Editing an antibody against an archaeal cupin

The target is a cupin domain-containing protein from a Euryarchaeota archaeon: MGAIVRNLPEEPWEKGIGPGIVDKKIMGPNDSNFMLMGLAKMEPGVKSPPHRHRYTQVFYFVDGKGQVVVDGEKHEVGPGSVVRFVHAEEHTVINPGPGPLTLIEVRVLPRGQTVWE

The starting design is an antibody Fv: VH: QVQLVQSGAEVKKPGASVKLSCKASGYTFTEYSMHWVRQAPGQSLEWLGWIDPENGKTQYSQKFQDRVTITRDTSARTSYMELSSLRSGDTAVYFCARGDTGSPTSYFDYWGKGTLVTVSS VL: DIQMTQSPDSLAVSLGERATINCKSSQSLLHLWYLINLLAWYQQKPGQPPKVLIYWASSRYSGVPDRFSASGSGTDFTLTISSLQAADVAVYYCHQSLKSPLTFGQGTKVEIK

A model of the two together, with the target as the first chain:
């Protein structure tokens, strides 16, 4: 069997990194040494803790409207919006509501790196 | 305003048990983990365990696993910690602390003021 | 168990000068899913509970003055107070939350010289 087919809406949400945040793993730590991928959902009124990191991270917004603050600059996001972090930008994601904000999150090792740090 | 209000000081004899309470307010009780941490006089902080208030699941430090029980009452927004078979080395201030996630691996953003438990014969 | 070792045990610094506290863990603190280091720093004054300063190794908690900063990854972490004030006299603890049992460093007492 070469392919694995999953229907994420049929799978339960798991508790995410913070209150009001849940996720589902698409590519977990045991699936690849180079990337992680998940589907995240943020409840209305939730703000992710501001932070920064050296690895590359990409958000692809699937549903809802929200805001991403990047190095203090606010950007409106919605379905089809893409945000890419490559230079350790400080960032936070804000869901002002009224509905959930859903995004795909990808984390990748930069070219030529073998450790996430 | 997040508050964690802890029960009053206790004086116990060796071999007794103590049950401490921590009442939460100002947030959705079931969305955050509750941890219990103690500090003996002049010493560092020592983690006892945590509870997920949503489902009542607990995890204890192996050092205390035979003697500690953490519970909660969701309608009262209160967590309880019971420590049995007390000995003089259990004299400490016992804190409750809120984790900022539903995971036992979170940091503690709000703490109760602590409850002094003194164990002496 | 993950051991947390702070250095120095105590530190005397003149008002307005830089204070640097180191913390070393016996294992990497990197969470393999969220890719964050599960290391926090707490300040504790006599008779008070601890108060979080830093989460995820380098992120300042809300309301913490910007003279507090922190860095590090893996096993080596640093808390810096860029310009010590009288209100910063306290004991500082690092804390790992990656693996049970959750563990704290032994503490670093910061005093005014």
């Amino acid at each position: 069997m070469g392919a694995i087919v999953r229907n994420l809406p049929e799978e339960p949400w798991e508790k995410g990194i913070g209150p009001g945040i849940v996720d589902k793993k698409i590519m977990g730590p045991n699936d690849s040494n180079f990337m992680l991928m998940g589907l995240a959902k943020m409840e209305p009124g939730v703000k992710s803790p501001p932070h920064r990191h050296r690895y590359t991270q990409v958000f692809y917004f699937v549903d809802g409207k929200g805001q991403v603050v990047v190095d203090g600059e606010k950007h409106e996001v919605g379905p089809g919006s893409v945000v890419r972090f490559v230079h350790a930008e400080e960032h936070t994601v804000i869901n002002p509501g009224p509905g959930p904000l859903t995004l795909i999150e990808v984390r990748v090792l930069p070219r030529g790196q073998t450790v996430w740090e | 305003q997040v508050q964690l209000v802890q029960s009053g000081a206790e004086v116990k004899k060796p071999g007794a048990s103590v049950k401490l309470s921590c009442k939460a307010s100002g947030y959705t009780f079931t969305e955050y983990s509750m941890h219990w941490v103690r500090q003996a006089p002049g010493q560092s902080l020592e983690w006892l365990g945590w509870i997920d208030p949503e489902n009542g699941k607990t995890q204890y430090s192996q050092k205390f696993q035979d003697r500690v029980t953490i519970t909660r009452d969701t309608s009262a927004r209160t967590s309880y910690m019971e420590l049995s078979s007390l000995r003089s080395g259990d004299t400490a201030v016992y804190f409750c602390a809120r984790g900022d996630t539903g995971s036992p691996t979170s940091y503690f953003d709000y703490w109760g003021k602590g409850t002094l438990v003194t164990v002496s014969s | 168990d993950i051991q947390m070792t702070q250095s120095p045990d105590s530190l005397a610094v003149s008002l307005g000068e830089r204070a640097t506290i180191n913390c070393k863990s016996s294992q990497s603190l990197l969470h393999l899913w969220y890719l964050i280091n599960l290391l926090a720093w707490y300040q504790q004054k006599p008779g008070q509970p601890p108060k979080v300063l830093i989460y995820w190794a380098s992120s300042r908690y809300s309301g913490v003055p910007d003279r507090f900063s922190a860095s590090g990854s893996g096993t080596d972490f640093t808390l810096t107070i860029s310009s010590l004030q009288a209100a910063d006299v306290a004991v500082y603890y690092c804390h790992q939350s990656l693996k049970s049992p959750l563990t704290f460093g032994q503490g670093t007492k910061v005093e005014i010289k």

Numbering is sequential along each chain. Light-chain Trp33, Tyr34 and Leu35 lie against a target surface that includes Ile17, Asp23, Leu36 and Arg107, while light-chain Tyr55 and Trp56 rest on target Pro49. Heavy-chain Tyr32 and Thr101 meet the target loop at Gly18 and Pro19, and heavy-chain Asp52 and Glu54 form salt bridges with target Lys15. All structures and binding outcomes here are computational estimates, and none has been measured. Each candidate is made from the running best and compared with it.

Does light-chain Tyr34Asn enhance binding to the target? Prediction: no, it greatly reduces binding. The tyrosine packs on target Gly16 and Ile17, and hydrogen-bonds to Asp23 and the Ile17 backbone. With asparagine, no reliable complex emerges. The shorter side chain probably cannot supply both the ring's packing and the hydroxyl's reach.

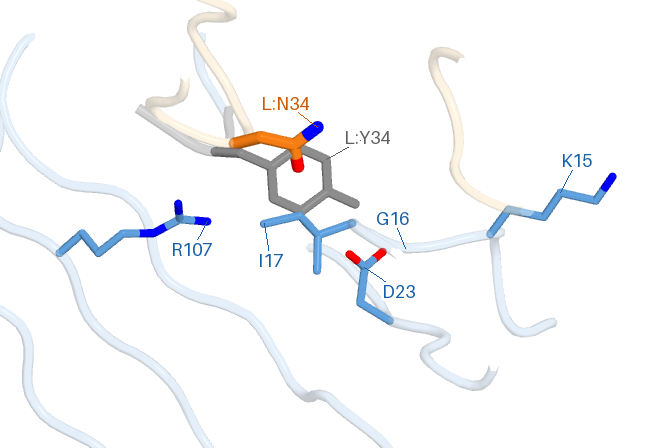
Light-chain Tyr34Asn near target Gly16, Ile17 and Asp23, with the old side chain gray, the new one orange and target residues blue. These views use one predicted model apiece and draw its polar contacts as dashes; only those that persist from model to model count as bonds in the text.

Is heavy-chain Tyr32Arg + Glu54Asp + Asp100Glu with light-chain Trp33Leu predicted to bind more strongly? Prediction: no, it appears to bind far more weakly. The edits replace a ring on target Pro19, shorten a partner of Lys15 and remove an indole spanning Lys25, Pro29 and Leu36. The new placement is uncertain, and no single edit can be blamed.

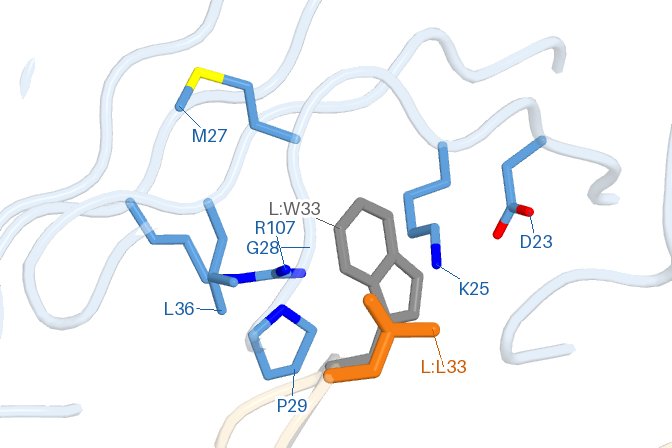
Light-chain Trp33Leu near target Lys25, Pro29 and Leu36.

Is binding lost with light-chain Leu32His? Prediction: no, it is preserved at about the same level. Both side chains pack on target Pro29, so this CDR-L1 position seems to tolerate a more polar residue. The starting design remains the running best.

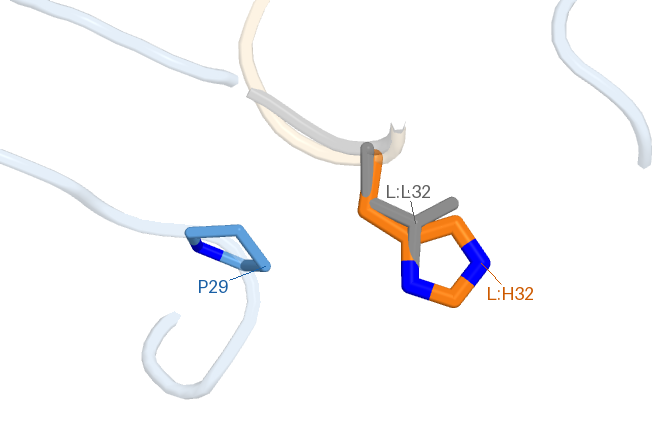
Light-chain Leu32His beside target Pro29.

Does light-chain Trp33Leu + Leu35Val enhance binding? Prediction: no, it reduces binding sharply. Leu33 keeps target Lys25 and a backbone hydrogen bond to Arg107, but gives up Asp23, Gly28, Pro29 and Leu36 through Gly38. Val35 picks up target Leu109 while losing Leu36 and Trp116. Together, the smaller side chains probably leave this surface underfilled.

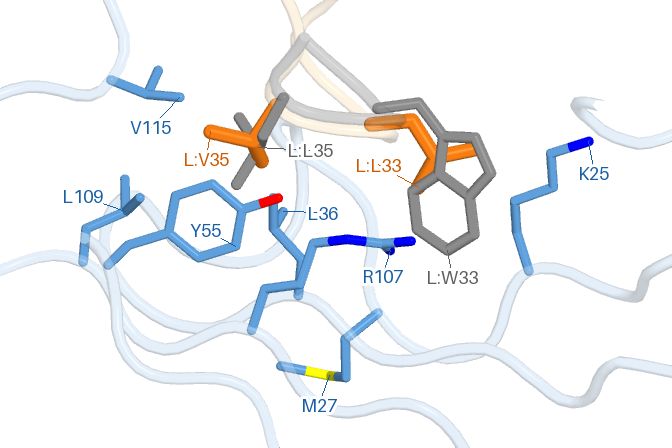
Light-chain Trp33Leu + Leu35Val near target Lys25, Leu36, Tyr55 and Arg107.

Is light-chain Leu30Met predicted to bind more strongly? Prediction: no, it appears comparable. Leucine grazes target Trp116, whereas methionine packs on Glu117 at the chain's end. This peripheral contact seems to add little, and the edit is not kept.

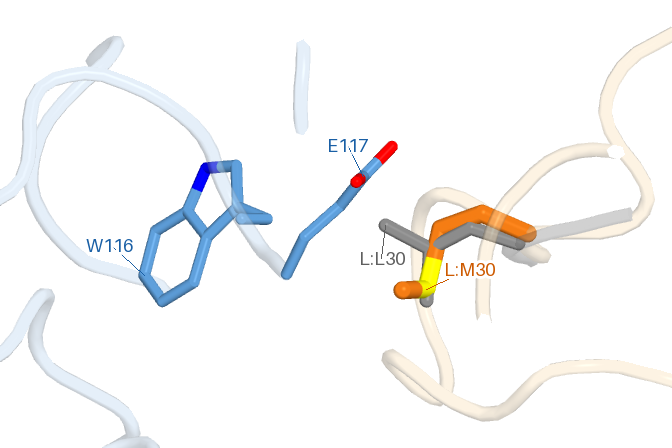
Light-chain Leu30Met near target Trp116 and Glu117.

Is binding lost with heavy-chain Tyr32Phe + Asp52Trp + Thr101Trp and light-chain Trp33Met? Prediction: yes, it declines steeply. No dependable binding arrangement is found. The edits remove a salt bridge to target Lys15, add bulk beside Gly18 and replace the broad light-chain indole with a flexible chain. Any of these could contribute.

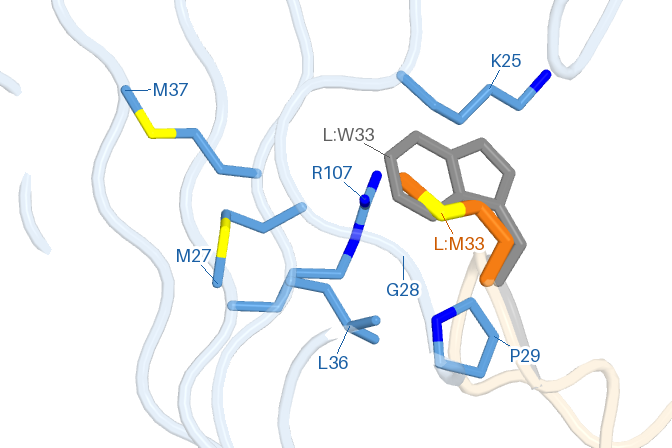
Light-chain Trp33Met near target Lys25, Pro29, Leu36 and Met37.

Does light-chain Trp33His + Trp56Tyr enhance binding? Prediction: no, it reduces binding greatly. Trp33 covers the target patch around Leu36, and Trp56 packs on target Ile17, Pro49 and His51. With both rings smaller and more polar, the complex cannot be placed with confidence. Lost packing is a plausible cause, though the edits are not tested separately.

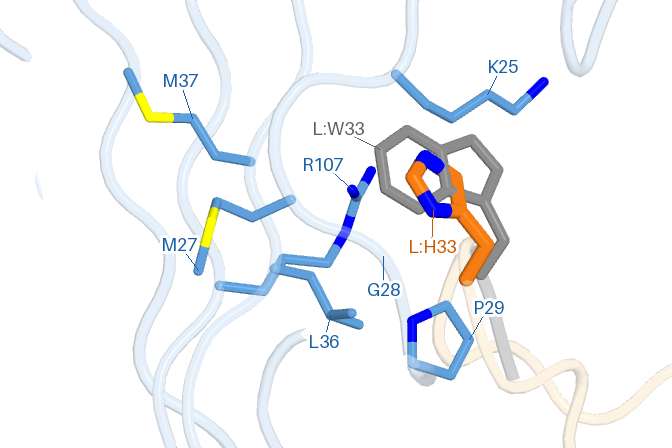
Light-chain Trp33His near target Lys25, Pro29 and Leu36.

Is heavy-chain Asp100Asn with light-chain Leu32Glu predicted to bind more strongly? Prediction: yes, it appears to bind more strongly. Asp100 only brushes target Pro19, and Asn100 also brushes Ile17, Gly18 and Pro49. Glu32 packs on target Pro29 as leucine does, while light-chain Trp33 loses its hydrogen bond to Asp23. These contacts do not explain the gain. Both edits enter the running best.

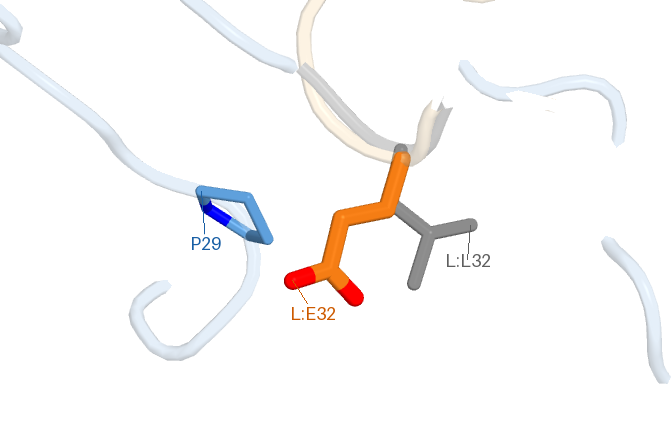
Light-chain Leu32Glu beside target Pro29.

Is binding lost with light-chain Tyr34Phe + Tyr55Asn? Prediction: yes, it falls a long way. Phe34 lacks the hydroxyl to bond with target Asp23, and Asn55 replaces a tyrosine that packs on target Pro49 and bonds to the Pro50 backbone. No trustworthy pose results, and either loss could be responsible.

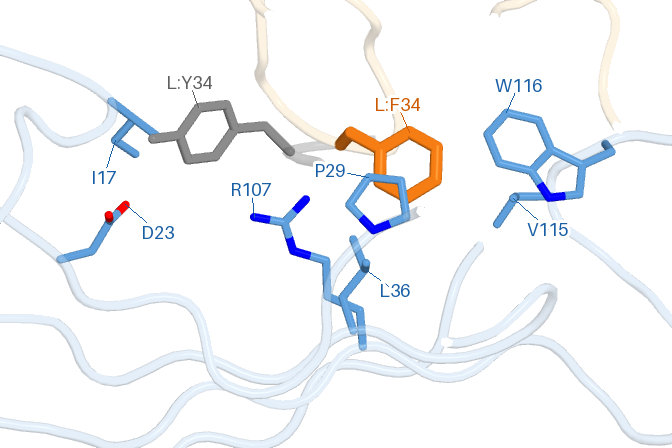
Light-chain Tyr34Phe near target Ile17, Asp23 and Arg107.

Does heavy-chain Glu31Ser + Asp52Gln + Asn100Leu with light-chain Leu35Ile enhance binding? Prediction: no, it reduces binding. Neutral Gln52 loses the salt bridge to target Lys15, Ile35 stops packing on Arg107, and Ser31 scarcely meets Pro19. Heavy-chain Thr101 also loses its packing on target Ile17 and Gly18. Leu100 gains packing on Pro19 and new hydrogen bonds appear elsewhere, but apparently these do not compensate.

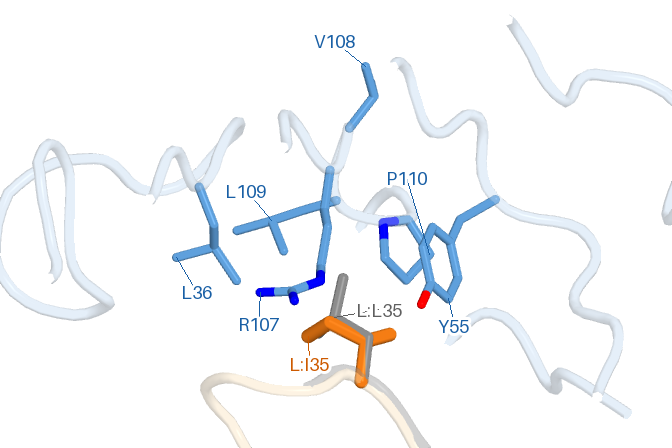
Light-chain Leu35Ile near target Leu36, Tyr55, Arg107 and Leu109.

Is heavy-chain Glu31Phe predicted to bind more strongly? Prediction: yes, it appears stronger. In CDR-H1, glutamate only skims target Pro19 and Gly20, whereas phenylalanine packs on both and on Glu43 and Val46. Heavy-chain Ser103 also gains contact with target Lys15. The ring probably suits the nonpolar proline and valine, and removing a negative charge near Glu43 may help. This becomes the running best.

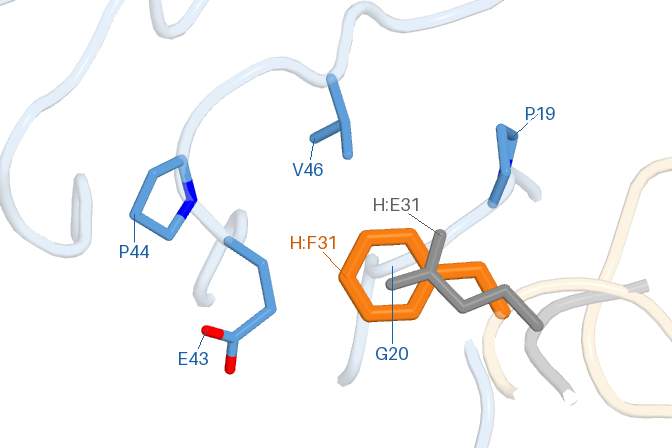
Heavy-chain Glu31Phe near target Pro19, Gly20, Glu43 and Val46.

Is binding lost with heavy-chain Thr101Gly + Tyr107Trp? Prediction: no, it is roughly preserved. In CDR-H3, glycine gives up threonine's packing on target Ile17 and Gly18, while the larger Trp107 turns a glancing contact with Pro49 into packing. The running best is unchanged.

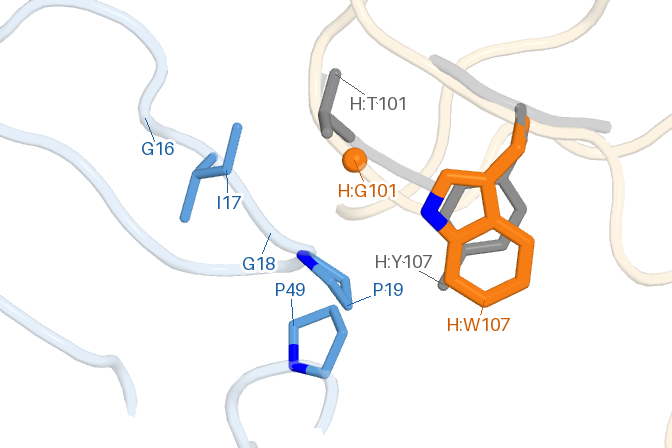
Heavy-chain Thr101Gly + Tyr107Trp near target Ile17, Gly18 and Pro49.

Does heavy-chain Thr101Gly alone enhance binding? Prediction: no, binding is essentially unaltered. Packing on target Ile17 and Gly18 again disappears, and light-chain Tyr34 gains a backbone hydrogen bond to target Tyr55. The threonine side chain seems dispensable, and Trp107 apparently adds little in the preceding pair. The edit is not adopted here.

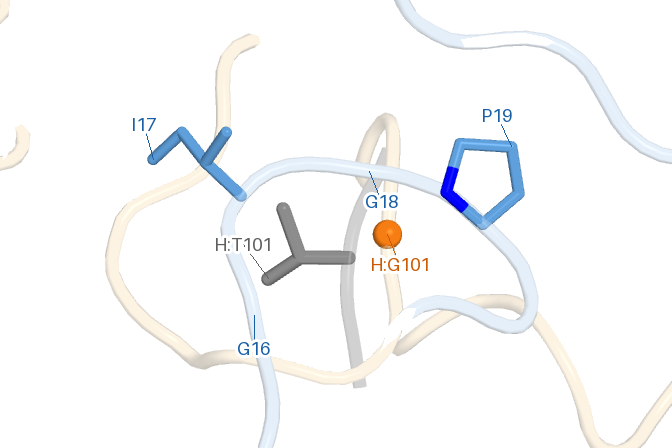
Heavy-chain Thr101Gly near target Ile17, Gly18 and Pro19.

Is heavy-chain Thr101Gly + Thr105Tyr + Tyr107Trp with light-chain Trp33Tyr predicted to bind more strongly? Prediction: yes, it appears to bind more strongly. Tyr33 retains packing on target Lys25, Pro29, Leu36 and Met37, and adds hydrogen bonds to the Met37 and Gly38 backbone. Trp107 packs on target Pro49, while Tyr105, like threonine, only grazes Ile17. Since Thr101Gly + Tyr107Trp makes little difference by itself, the new Tyr33 bonds are a plausible explanation, but no candidate isolates them. All four edits are kept.

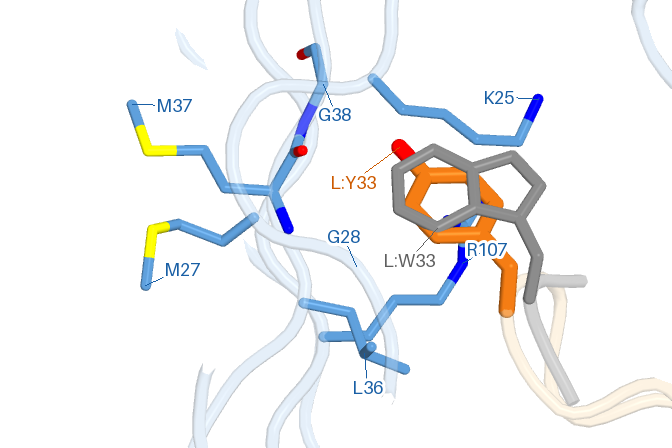
Light-chain Trp33Tyr near target Lys25, Leu36, Met37 and Gly38.

The overall best carries heavy-chain Glu31Phe + Asp100Asn + Thr101Gly + Thr105Tyr + Tyr107Trp and light-chain Leu32Glu + Trp33Tyr. It has a confidently modelled interface and is predicted to bind far better than the start: VH: QVQLVQSGAEVKKPGASVKLSCKASGYTFTFYSMHWVRQAPGQSLEWLGWIDPENGKTQYSQKFQDRVTITRDTSARTSYMELSSLRSGDTAVYFCARGNGGSPYSWFDYWGKGTLVTVSS VL: DIQMTQSPDSLAVSLGERATINCKSSQSLLHEYYLINLLAWYQQKPGQPPKVLIYWASSRYSGVPDRFSASGSGTDFTLTISSLQAADVAVYYCHQSLKSPLTFGQGTKVEIK

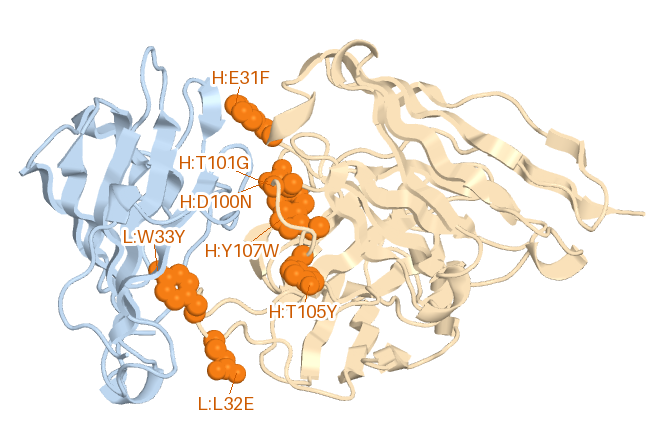
The final complex, with the target pale blue, the binder pale orange and side chains that differ from the start as orange spheres.

The predictions favor aromatic side chains on this target's loops and strands. On the light chain, that means tyrosine or tryptophan at 33 against target Leu36 and Met37, and tyrosine at 34 to cover Ile17 and reach Asp23. The best design also keeps light-chain Leu35 against target Arg107, and light-chain Tyr55 and Trp56 on Pro49. On the heavy chain, the predictions favor phenylalanine at 31 over target Pro19 and Val46, with acids at 52 and 54 retained beside Lys15. Light-chain 30 and 32 and heavy-chain 101 look tolerant. They disfavor shrinking light-chain Tyr34 to asparagine and, on the evidence of combined edits only, putting leucine, methionine or histidine at light-chain 33 or removing the charge at heavy-chain 52.